# Nanobody mutations against thioredoxin domain-containing protein 17

The target is thioredoxin domain-containing protein 17 from Parasitengona.

Target sequence: MNEITVNSCSELNETLQQKKNEFRKIFILFTGSKDSEGNSWCPDCVKAEPVVKKTITKYSDQPSSLFVTAFVGARDVWKSAENAFRTSKDYRVRCVPTILKYGTSLRLEENQCADESLLEMLLEEE

Starting nanobody, numbered sequentially along the chain: QVQLVESGGGSVQAGGSLRLSCAASGYTSSIIMMGWFRQAPGKEREGVAALLAGSGRTYYADSVKGRFTVSLDNAKNTVYLQMNSLKPEDTALYYCAATNELITFLRSEEKIDYWGQGTQVTVSA

Predicted complex (target, then binder):
Amino acid sequence: MNEITVNSCSELNETLQQKKNEFRKIFILFTGSKDSEGNSWCPDCVKAEPVVKKTITKYSDQPSSLFVTAFVGARDVWKSAENAFRTSKDYRVRCVPTILKYGTSLRLEENQCADESLLEMLLEEE
Amino acid sequence: QVQLVESGGGSVQAGGSLRLSCAASGYTSSIIMMGWFRQAPGKEREGVAALLAGSGRTYYADSVKGRFTVSLDNAKNTVYLQMNSLKPEDTALYYCAATNELITFLRSEEKIDYWGQGTQVTVSA
Repeated sequence: MNEITVNSCSELNETLQQKKNEFRKIFILFTGSKDSEGNSWCPDCVKAEPVVKKTITKYSDQPSSLFVTAFVGARDVWKSAENAFRTSKDYRVRCVPTILKYGTSLRLEENQCADESLLEMLLEEE
Repeated sequence: QVQLVESGGGSVQAGGSLRLSCAASGYTSSIIMMGWFRQAPGKEREGVAALLAGSGRTYYADSVKGRFTVSLDNAKNTVYLQMNSLKPEDTALYYCAATNELITFLRSEEKIDYWGQGTQVTVSA
């Protein structure tokens, strides 16, 4: 499946507007931003990352699917009630990591994002 | 809240068929998965079949694959379990179950949010 990285809610919105007609399935991972050394402030995001990467690789032959990684900001930015991902009515992100299937009510939150069986169920959903 | 009411249980001879129904009422738009568990006398409750309420994708325990079919009527908020080629070992109290989360339903009894009262299925030799 195809992969894109975005670093703001505005960039995510623009990307989805451009890509929504190109892909049959779009998944979005909301995860803590990394510092300049590549370190994450989010322990659950760190735990989920290798499981997510492994699982996405199983579906690498799906050209009609898009996986977007959205970095929500540093810890202090994310903890702000004014964080755009938290206030967005389109995503309604309340915790990280969160993986959702865009256009549906299906999502995985926190430790669910590190469960390979749940990830497979989400990615295989039509 | 959500309430689940099962029906369709009864007695049947081995090789026979039964169809269980589970009507959901209340705030049913919150339901992500629905399905069935069963508990035979002296045994632990086990997952039987489940589906995703949105897409209808189904999951089955190995012991019932090819014999049981779970389905959903969205208009009636009713999930069905069609049980064919019934065996004496299918004798159990059958429970409808639902959850507001995506879970590995058949192995995640502790994550079920709503339970029905159960309906008895008895299969005689």

All structures here, and all verdicts on whether a mutation strengthens, weakens or preserves binding, are computed rather than measured.

## Step 1

Problem: The nanobody's L102, in CDR3, packs against target L108, M121 and L122, and its backbone hydrogen-bonds to target Q112. What does L102->N do?

Solution: It is predicted to destabilize the complex, and the variant cannot be placed reliably on the target. Asparagine is close to leucine in size, but its polar amide probably suits these greasy neighbors poorly.

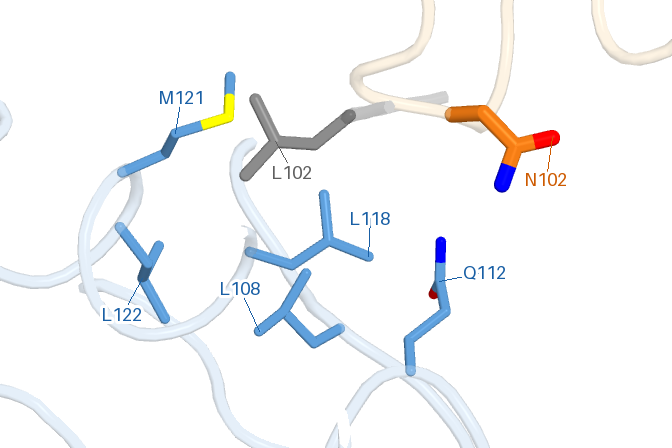
L102->N overlaid on the earlier pose near target L108, M121 and L122, with the old side chain gray, the new one orange and target residues blue. Each close-up shows one of several predicted models, with close polar atoms joined by dashes; the description keeps to bonds found in a majority of the models.

## Step 2

Problem: In CDR2, R57 forms a salt bridge with target E124. How does R57->E fare?

Solution: Predicted binding is weaker, and no dependable pose emerges. Reversing the charge likely replaces an attraction with repulsion between two carboxylates.

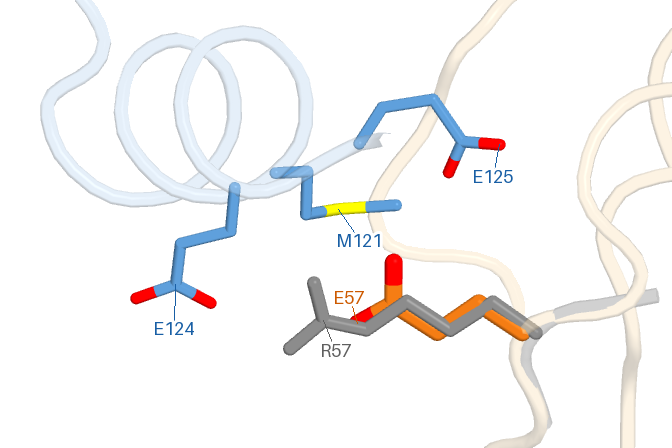
R57->E overlaid on the earlier pose near target M121, E124 and E125.

## Step 3

Problem: L102->V keeps a hydrophobic side chain at the CDR3 position facing target L108, M121 and L122. What follows?

Solution: This mutation is predicted to destabilize the complex, leaving its arrangement uncertain. Valine is shorter and branches closer to the backbone, so it may not reach far enough into the patch. Hydrophobicity alone seems insufficient.

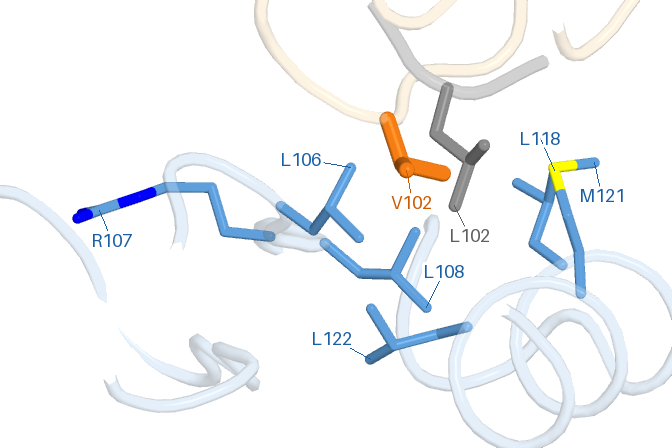
L102->V with target L108, M121 and L122.

## Step 4

Problem: R57->S puts a small, neutral residue in place of the CDR2 arginine paired with target E124. What is the effect?

Solution: Predicted binding is weaker, with no trustworthy placement. Serine introduces no repulsion, so both results at this position suggest that the arginine's reach and positive charge are useful in themselves.

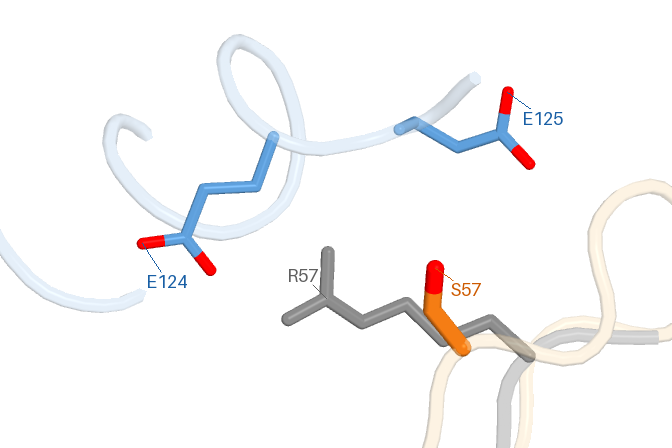
R57->S with target E124 and E125.

## Step 5

Problem: S55 in CDR2 hydrogen-bonds to target E125. How does S55->Q compare?

Solution: The swap is predicted to destabilize the complex, and the pose becomes doubtful. Glutamine can also donate a hydrogen bond, but its longer chain may overshoot a partner that serine meets at close range.

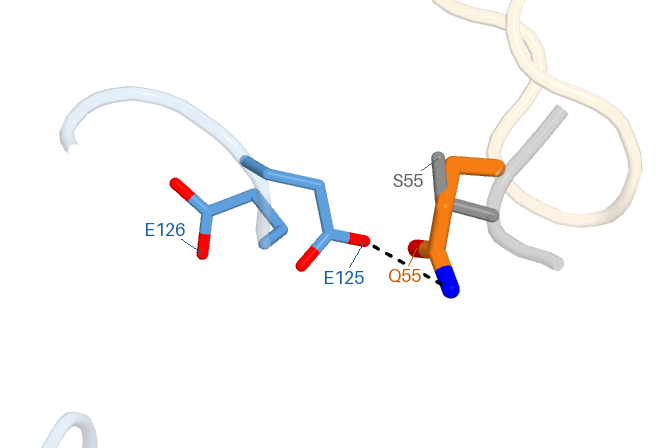
S55->Q with target E125 and E126.

## Step 6

Problem: L52 in CDR2 rests against target E125. What happens with L52->S?

Solution: Predicted binding is weaker, and no clear binding mode is found. Even a glutamate offers methylene groups to pack against, and serine probably lacks the nonpolar bulk to cover them.

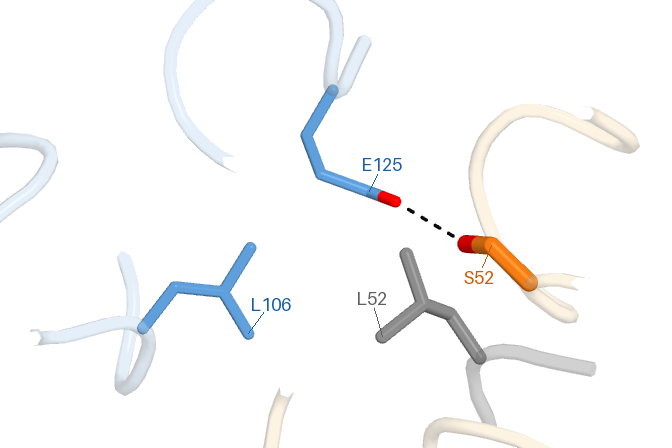
L52->S with target L106 and E125.

## Step 7

Problem: E101 in CDR3 only grazes target Q112. What does E101->L do?

Solution: Predicted binding is about the same, so the starting nanobody remains the working design. Leucine makes no persistent target contact. The glutamate apparently contributes little, and a hydrophobic replacement finds nothing to grip.

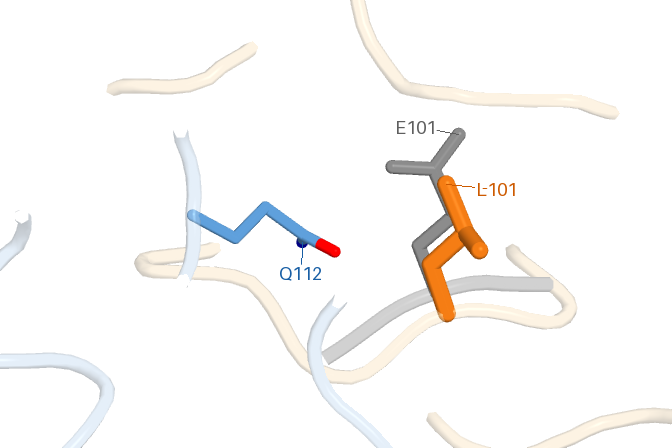
E101->L with target Q112.

## Step 8

Problem: T104 in CDR3 brushes target S117, L118 and M121. What is the result of T104->Y?

Solution: Tyrosine is predicted to destabilize the complex, and the nanobody's position cannot be pinned down. The long, rigid phenol may be hard to accommodate against this target helix.

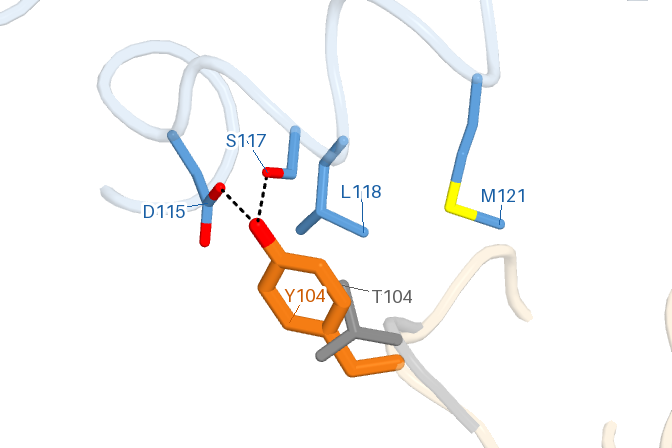
T104->Y with target D115, S117, L118 and M121.

## Step 9

Problem: T104->H replaces the same CDR3 threonine, in light contact with target S117, L118 and M121. How does it fare?

Solution: Predicted binding is stronger, and this variant becomes the working design. H104 hydrogen-bonds to target D115 and packs against D115, S117 and L118. Its ring, smaller than tyrosine's, seems to fill the space while placing a donor by the aspartate.

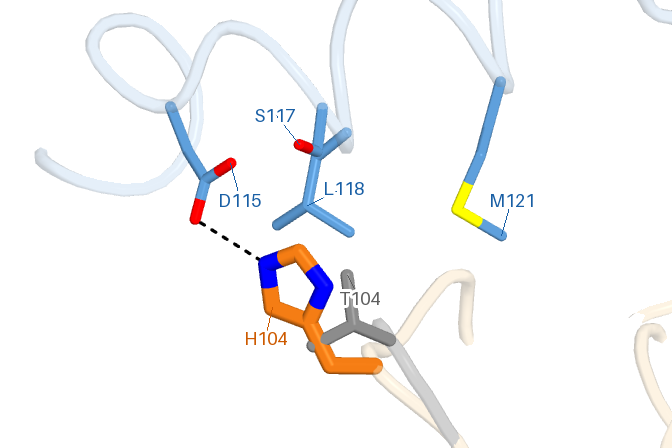
T104->H with target D115, S117, L118 and M121.

## Step 10

Problem: The nanobody's H104 now hydrogen-bonds to target D115 and lies against D115, S117 and L118. What does H104->R change?

Solution: Predicted binding holds roughly level, and histidine stays. R104 forms a salt bridge with D115 and packs against D115 and L118, but no longer S117. The charge pair may simply offset the contacts given up.

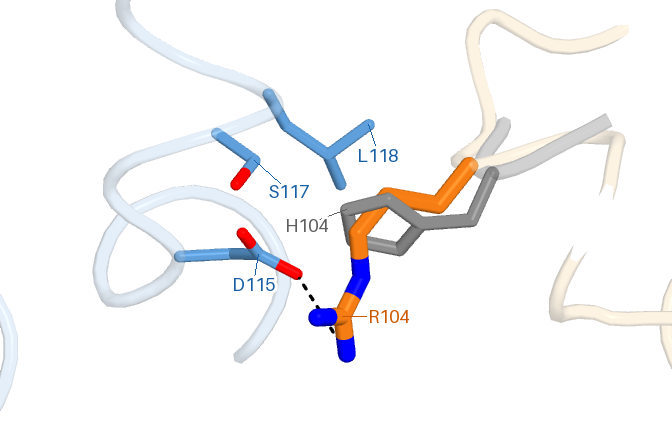
H104->R with target D115, S117 and L118.

## Step 11

Problem: In the working design, L52 of CDR2 makes only glancing contact with target M121 and E125. What is the effect of L52->I?

Solution: It is predicted to stabilize the complex greatly and is carried forward. I52 packs against target E125, while the nanobody's H104 gains a hydrogen bond to target S117. Isoleucine keeps the bulk that serine lacks, and its different branching may seat the whole nanobody more snugly.

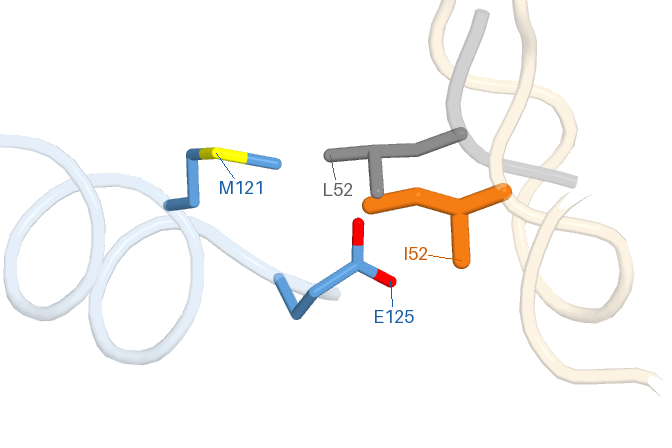
L52->I with target M121 and E125.

## Step 12

Problem: I32 in CDR1 packs against target S105 and L106, both in a loop. What follows from I32->S?

Solution: Predicted binding is far weaker, and the variant has no credible pose. A small hydroxyl side chain probably cannot replace isoleucine's close nonpolar fit against L106.

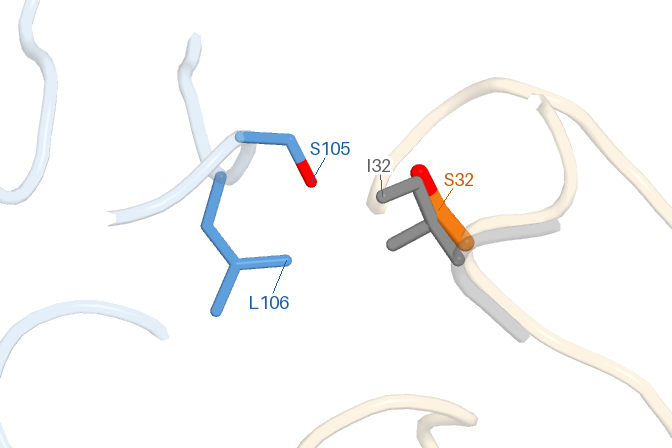
I32->S with target S105 and L106.

## Step 13

Problem: The nanobody's own E109, in CDR3, has no lasting contact with the target. What does E109->L do?

Solution: The complex is predicted to be about as stable as before, and the mutation is not kept. Leucine also stays clear of the target. Elsewhere, the nanobody's R57 loses its packing against target E124, at little apparent cost.

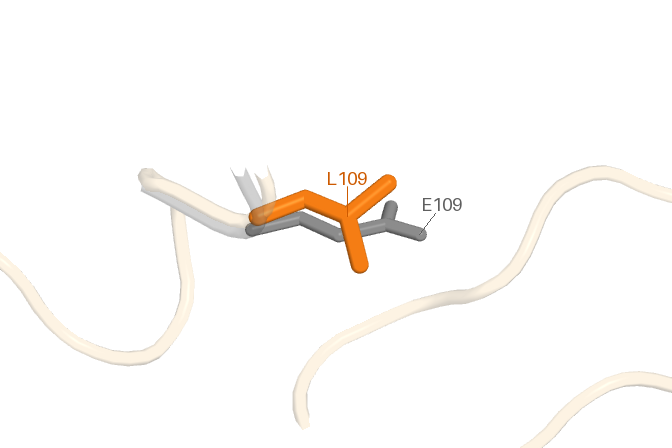
E109->L on the nanobody, with no target residue close enough to draw.

## Step 14

Problem: In CDR3, T99 makes no consistent target contact, and E101 just skims target Q112. How does T99->V/E101->R fare?

Solution: Together they are predicted to stabilize the complex, and both enter the working design. R101 hydrogen-bonds to Q112, which leucine's side chain could not do, while V99 still has no regular target contact. The new bond is a plausible cause, but valine might help shape the loop, and neither mutation is tested alone.

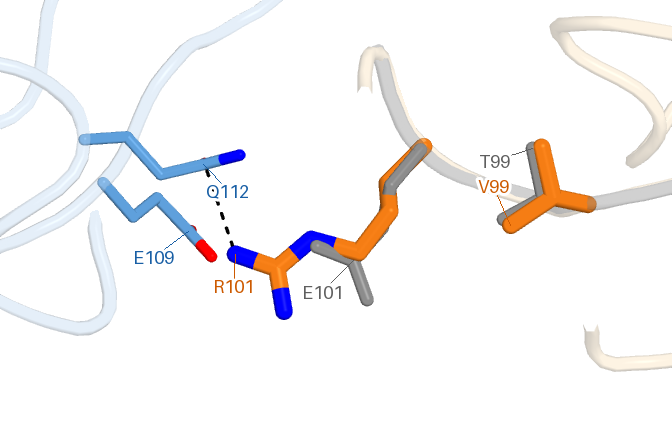
T99->V/E101->R with target E109 and Q112.

## Step 15

Problem: Y59 in CDR2 lies against target M121. L102 in CDR3 packs against target L108, M121 and L122, with a backbone hydrogen bond to Q112. What does Y59->R/L102->T do?

Solution: The pair is predicted to destabilize the complex severely, and no convincing pose remains. Both mutations put more polar groups beside M121, plausibly disrupting hydrophobic packing. The result agrees with the earlier changes at 102, but each mutation's share is unknown.

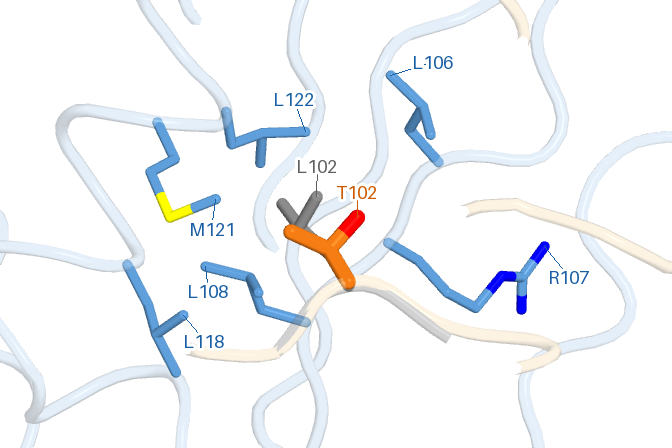
L102->T overlaid on the earlier pose near target L108, M121 and L122.

## Step 16

Problem: I32 in CDR1 now packs against target L106. What is the result of I32->L?

Solution: Predicted binding is much weaker, so isoleucine stays. L32 still packs against L106, and the contacts do not explain the drop. Along with the serine result, this suggests that isoleucine's particular shape matters.

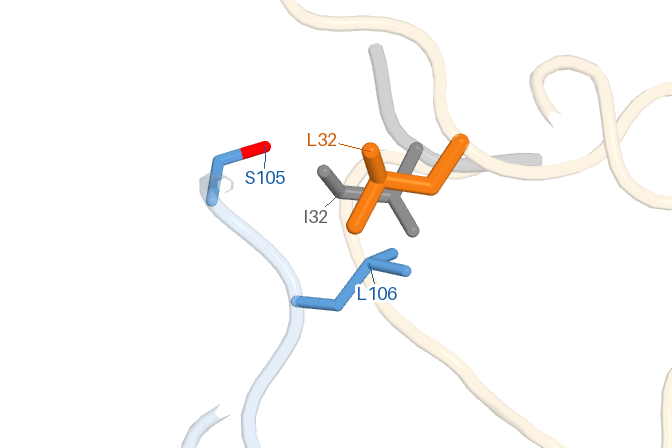
I32->L with target S105 and L106.

## The final design

The best design overall comes from step 14 and carries L52->I/T99->V/E101->R/T104->H. Its predicted binding is far stronger than the starting nanobody's, and its interface is modelled with confidence.

Final sequence: QVQLVESGGGSVQAGGSLRLSCAASGYTSSIIMMGWFRQAPGKEREGVAALIAGSGRTYYADSVKGRFTVSLDNAKNTVYLQMNSLKPEDTALYYCAAVNRLIHFLRSEEKIDYWGQGTQVTVSA

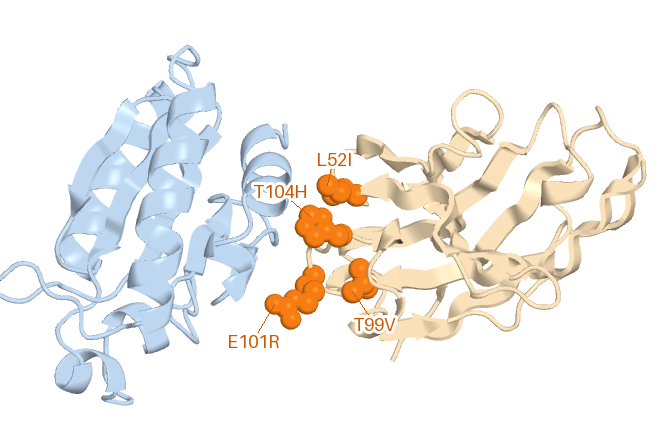
The whole final complex, with the target pale blue, the nanobody pale orange and the side chains that differ from the start as orange spheres.

## What this target wants from a binder

The predictions favor nonpolar side chains of specific shapes. In the nanobody, leucine at 102 covers target L108, M121 and L122, with Y59 also against M121. Isoleucine is preferred to leucine both at 32, facing target L106, and at 52, facing target E125.

Around these, the predictions favor hydrogen-bond donors and positive charge: a short serine at 55 for target E125, arginine at 57 for target E124, and histidine at 104 for target D115 and S117. Arginine does about as well at 104 in the one comparison made. Arginine at 101 reaches target Q112, though its predicted benefit is seen only together with V99.

The predictions argue against shrinking the nanobody's residues 32, 52 or 102 or making them polar, removing the positive charge at 57, lengthening 55 to glutamine, and placing tyrosine at 104. Leucine at 101 or 109, where it finds no target surface to pack against, brings no predicted gain.